The target was a RimJ/RimL-family protein N-acetyltransferase from Clostridia. Its site ran from a helix across several strands to the neighboring loops, mixing nonpolar patches with charged, mostly acidic, side chains.

Target sequence: MRTQGQLKIETERLLLMPMTYKFVSRMLEDDIRAYDEFAIKPNTEWPNVDIKEIMPILKEKLSNTAAPDGFLAWVFIDKANGCIIGDGGFKDKPNSSGQIDLGYGTIYSKRRQGYTFEAVQALVKWAFSQKNVKEITADCLINNDASYNLLIKLGMIEIKRDNEFIYFSLKTSE

Starting minibinder, 64 residues: MKALKKLEELFQDHPYLSEILKEIYKAVKSGAKNKEAVEEIAKNLPTPETKEIAEEIVEELEEQ

Structure prediction before any mutation:
């Protein structure tokens, strides 16, 4: 659900909010004030190396926008305590075929509690409600059973695999 | 290979891992002309940490 001046999604236990230029810039500078923007508490498990690696790319893509449009990274926040439990989102706006590429990560201490599925299901519903989104793709390493099972539970269909990765697709039912 | 295992760990739970890292992973796993390809692909990595992993991969390939 979008609020005036700020995009966010609320689920049963979580608040999902797009990362902003200011947030990402502060994270890259190790500026703890980054957490104040979302009224969240720092967590030793987040950010991990993986989300840190893409923050320079996020900063560049966000630099030319007044506000995030939701087609990049989001933080997943536990409503009960204000702690980040993970991150997820998309690489970019839909391409000319209406495709976006999905990803996610949950901090280790919060895995196997249904948080990842709850967050990602809400992101998928939000994405299909957006103009020009026709297909969501994802992939995982061939031996990553946790991701494989989550993508199948989301209703995604395996469309191919190679020696290293399994590739998935979910199309709008319409 | 130690560097390859580090790269596999980066692929666990994150959607944002660049196509660049996937290309490096596939090149190494295929066993072809990996050193020069890895070096060229690695030029576009966004952070020092992933560049260091790519450099470790190149170094380990040279020892083979």

Every structure and binding outcome described here came from computational prediction, not measurement. Each candidate was compared with the parent sequence, the best design up to that point.

The first candidate, Y16W with P46K, was predicted to bind more tightly than the starting design. In the loop after the binder's first helix, Tyr16 had rested against the target's Ile54 and Ala73. The larger tryptophan also reached Gly88 through Lys91, Gly103 and Tyr104, where the glycines plausibly left room for a broad ring. Binder Lys46 added a backbone hydrogen bond to target Glu53 and contact with Pro56. Both replacements were kept, their separate contributions unknown.

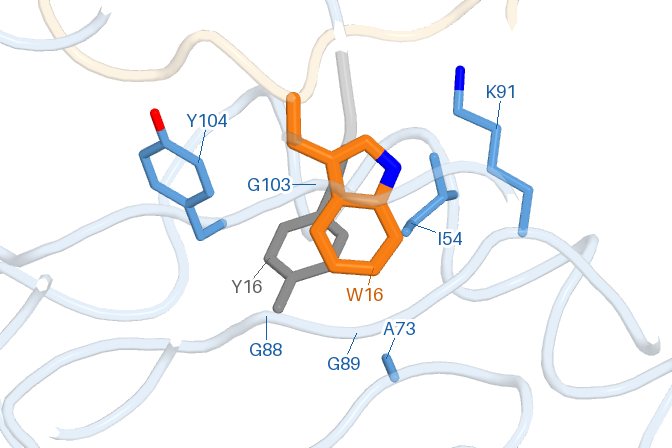
Y16W, with the old side chain gray, the new one orange, and target residues including Ile54, Ala73 and Tyr104 blue. Here and below, any dashes link polar atoms that lie close in one sampled model; the text follows the consensus of the predictions, so the two can differ.

As a result of H14D and K46I, predicted affinity roughly held. Binder Asp14 kept histidine's hydrogen bond to target Asn48, lost the one to Arg111, and put negative charge beside Asp50. Binder Ile46 preserved lysine's contacts and added target Lys52, possibly compensating. Neither was adopted.

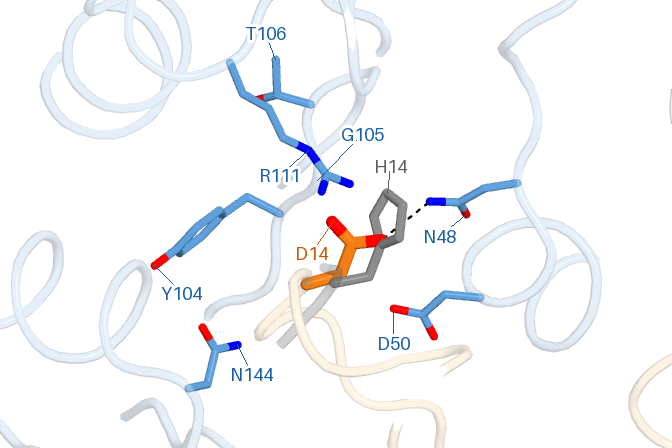
H14D near target Asn48, Asp50 and Arg111.

Applied together, Y25L and E49S were predicted to be detrimental to binding and were dropped. Unlike tyrosine, Leu25 in the binder's second helix fell short of target Leu141. In its fourth helix, Ser49 gave up a salt bridge to target Lys52 and only grazed Val49. Either shortening could have been responsible.

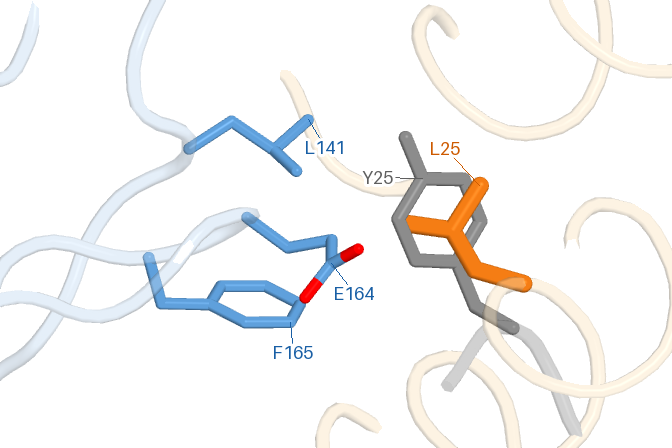
Y25L beside target Leu141, Glu164 and Phe165.

Under W16F and K46P, computed affinity moved sharply downward, and the pair was discarded. The binder could not be placed reliably, leaving no contacts to interpret. Since Pro46 merely restored the starting residue, suspicion fell on Phe16, which lacked both tyrosine's hydroxyl and tryptophan's breadth.

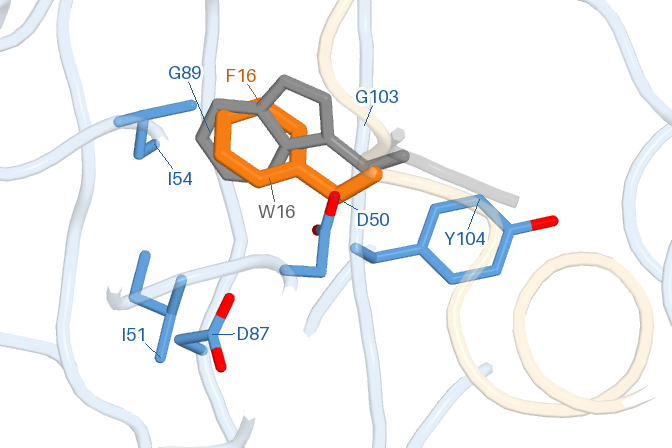
W16F, with target residues including Ile54, Asp87 and Tyr104.

The L10F and E19D candidate was modelled to bind about as tightly as the parent sequence, which stayed in place. Binder Phe10 lay against target Val49 as leucine had, and binder Asp19 preserved the salt bridge to target Lys91. The aromatic ring found no additional partner.

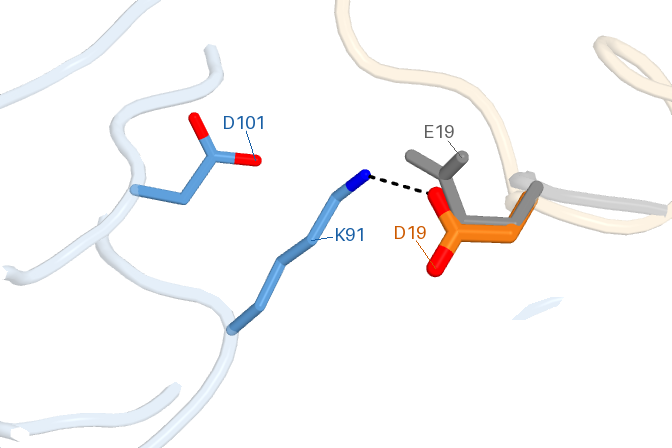
E19D near target Lys91 and Asp101.

With Q12M and D13L, at the end of the binder's first helix, expected affinity was essentially unchanged. Met12 added contact with the target's Leu141 and Asn143, while Leu13 still touched target Arg111 but no longer bonded to it. The gain and loss may have cancelled, or both may have been minor. Neither replacement was retained.

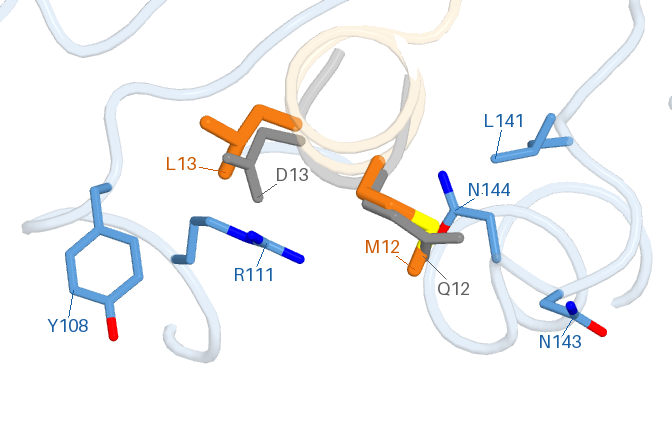
Q12M and D13L near target Arg111, Leu141 and Asn144.

The combination of L10I, P15T, L17H and S18P was predicted to benefit binding. Binder Thr15 made hydrogen bonds to the backbone of target Tyr104, including a main-chain pairing. Proline lacks an amide hydrogen, so removing it may have let the loop engage that strand. The binder's His17 hydrogen-bonded to target Asp50, which leucine had only touched, and its Pro18 settled against target Asp50, Glu53 and Ile54, where serine had made little contact. Ile10 stayed on target Val49. All four were carried forward, with no way to credit one alone.

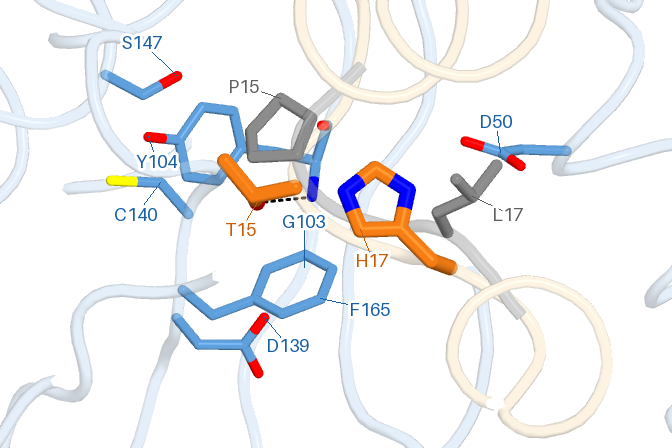
P15T and L17H among target Asp50, Tyr104 and Asp139.

Under H14R, T15P, Y25R and E39K, predicted affinity moved downward, and the set was rejected. Binder Arg14 formed salt bridges with target Asp50 and Asp87, as Arg25 did with target Glu164. However, Pro15 forfeited threonine's hydrogen bonds to the target strand, and Arg25 lost tyrosine's packing against target Leu141 and Phe165. Binder Lys39 had no lasting partner. The new charge pairs apparently could not offset the losses.

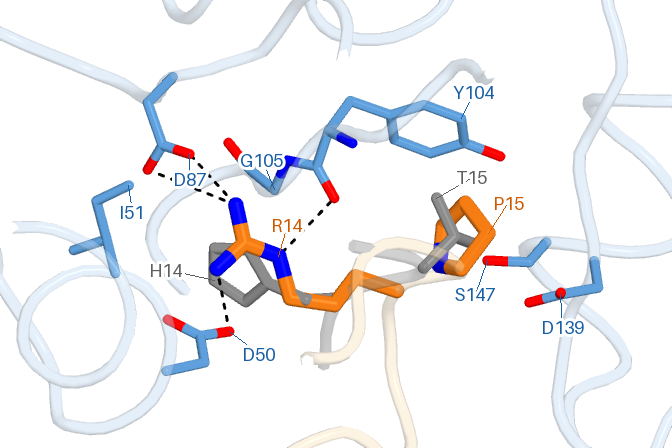
H14R and T15P near target Asp50, Asp87 and Tyr104.

The candidate carrying P18L, E19L, K22Y and L45M was predicted to bind far less tightly than the parent sequence and was set aside. It removed the proline lying against the target helix and the side chains that formed salt bridges with target Lys91 and Asp139. No trustworthy bound arrangement emerged, so the cause remained open.

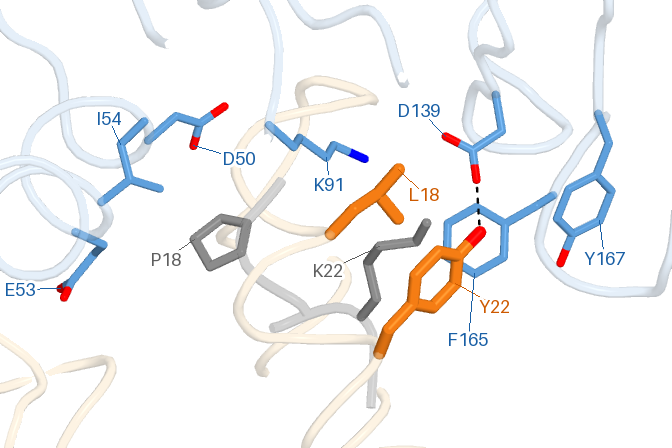
P18L and K22Y, with target residues including Glu53, Ile54 and Asp139.

Following S30D and K46R, modelled affinity stayed about level. Binder Asp30 traded a hydrogen bond with target Glu164 for a close approach of like charges. Binder Arg46 kept lysine's contacts and extended to target Ile57, perhaps balancing that cost. The parent sequence was retained.

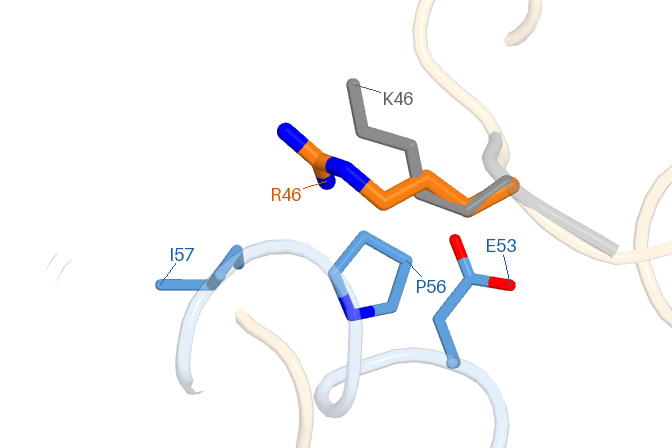
K46R beside target Glu53, Pro56 and Ile57.

Applied to this binder, H14E and E49F were predicted to be strongly detrimental and were not kept. Glu14 lost histidine's hydrogen bond to target Asp87 and sat close to both that carboxylate and Asp50. Phe49 touched target Val49 and Glu53 but surrendered the salt bridge to Lys52. Repulsion was a plausible contributor, although the earlier Asp14, near only one of those acids, had been tolerated.

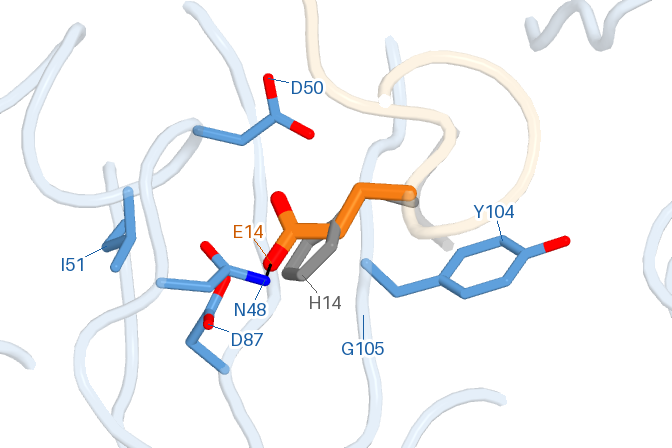
H14E near target Asn48, Asp50 and Asp87.

Under E8Q and L45F, computed affinity moved steeply downward, and both were abandoned. Binder Gln8 largely withdrew from target Leu141, while Phe45 pressed against target Glu53, which leucine had only brushed. A salt bridge between binder Lys26 and target Glu164 also disappeared. These modest changes did not explain so large a drop.

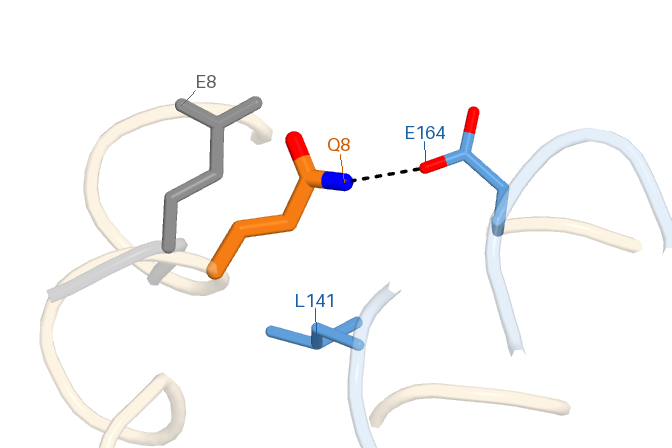
E8Q near target Leu141 and Glu164.

The Q12K and K29R candidate was predicted to bind more tightly and became the parent sequence. Binder Lys29 had simply leaned on target Glu164, whereas arginine added a salt bridge to it and a hydrogen bond to the backbone of Asn163. Binder Lys12 stayed against target Leu141 and Asn144 but lost a backbone hydrogen bond. Arginine's several hydrogen-bond donors seemed suited to the acidic loop, though its effect was not isolated.

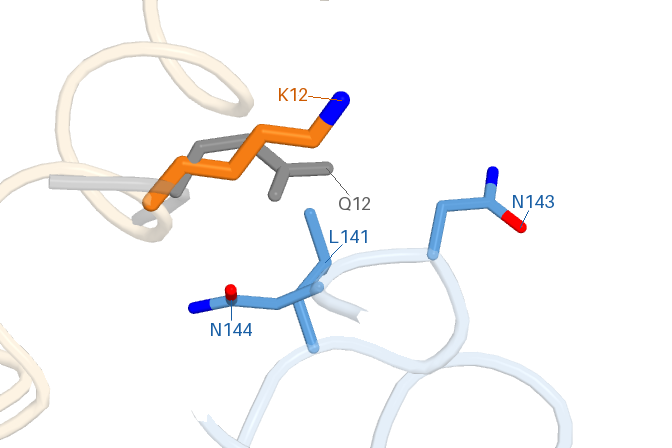
Q12K beside target Leu141, Asn143 and Asn144.

As a result of D13Y and K46M, predicted affinity decreased, so neither went forward. Binder Tyr13 replaced the salt bridge to target Arg111 with simple packing, and neighboring His14 lost its contacts with target Asp87 and Tyr104. Binder Met46 reproduced lysine's contacts. Because Leu13 had shed the same bridge without evident harm, a disturbed loop seemed likelier than the missing charge.

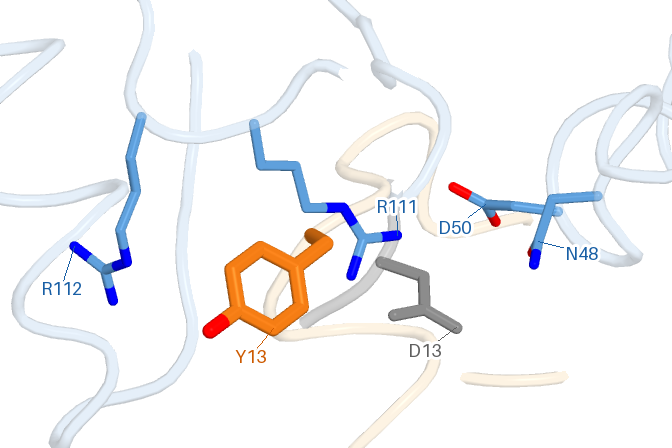
D13Y near target Asn48, Asp50 and Arg111.

Together, I10M and K46G were predicted to weaken binding and were left out. Binder Met10 kept target Val49 and added Asp50. Binder Gly46 retained the backbone hydrogen bond to target Glu53 but had no side chain to lay against Glu53 and Pro56. Lost packing or a more flexible loop could have explained the decline, though methionine was not ruled out.

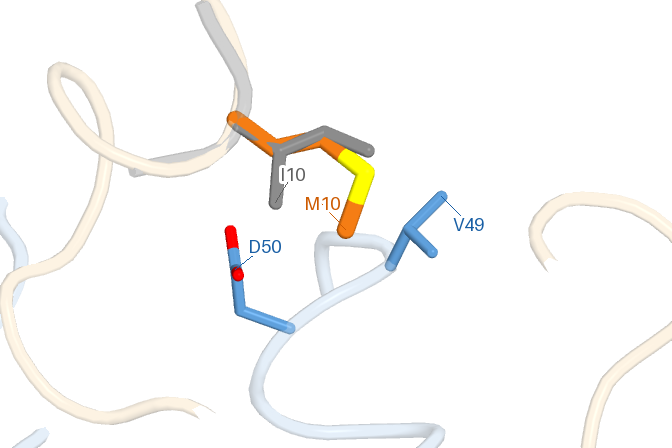
I10M beside target Val49 and Asp50.

Under D13Q and H14S, expected affinity moved upward, and both were kept. Binder Gln13 gave up the salt bridge to target Arg111 and only skimmed the surface. Ser14 exchanged histidine's broader contacts, including target Asp87, for a hydrogen bond to Asp50. Meanwhile, binder Trp16 gained a backbone hydrogen bond to target Asp50 and contact with Tyr104, suggesting that the pair let the loop seat better.

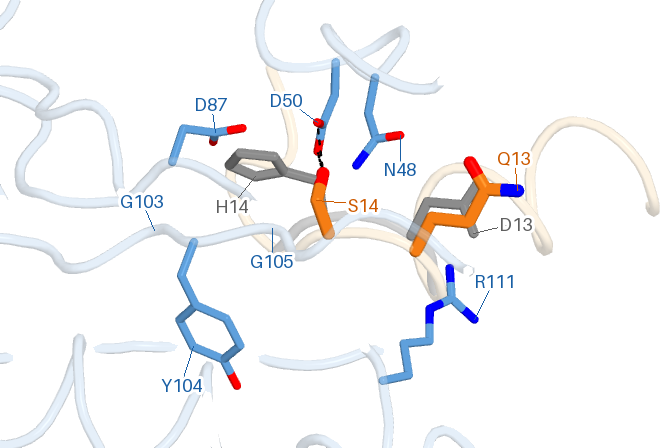
D13Q and H14S near target Asp50, Asp87 and Arg111.

That candidate was the best overall and was predicted to bind far better than the start. It carried L10I, Q12K, D13Q, H14S, P15T, Y16W, L17H, S18P, K29R and P46K.

Final sequence: MKALKKLEEIFKQSTWHPEILKEIYKAVRSGAKNKEAVEEIAKNLKTPETKEIAEEIVEELEEQ

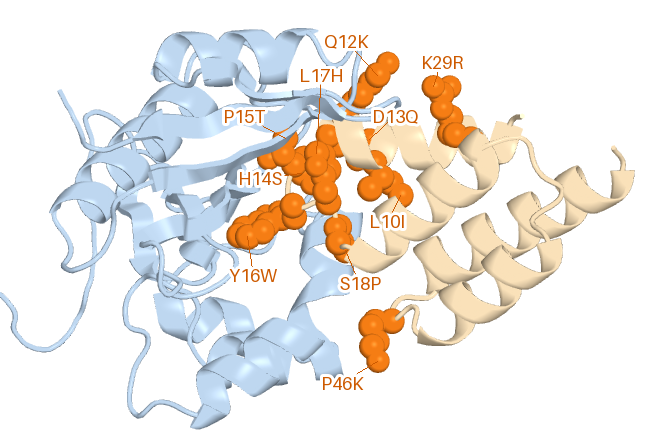
The final complex, with the target pale blue, the binder pale orange, and side chains differing from the start as orange spheres.

Although every replacement was judged in combination, the predictions favored an interface centered on the binder's first loop. They preferred a small polar Ser14 by target Asp50, Thr15 bonded to the target's Tyr104 backbone, and a broad Trp16 over the glycine-rich strands. Binder His17 ended up hydrogen-bonded to target Asp139, with compact Pro18 against the target helix.

On one flank, the favored design set the binder's aromatic Phe11 and Tyr25 against target Leu141 and Phe165, and its basic Lys22, Lys26 and Arg29 toward target Asp139, Asp162 and Glu164. On the other, binder position 46 needed enough side chain to reach target Pro56, though apparently no charge, and binder Glu49 paired with target Lys52. The predictions disfavored candidates whose binder carried Glu14, Pro15, Phe16, Gly46 or Gln8 with Phe45, as well as those that gave up Tyr25, Glu49, or Pro18, Glu19 and Lys22 together.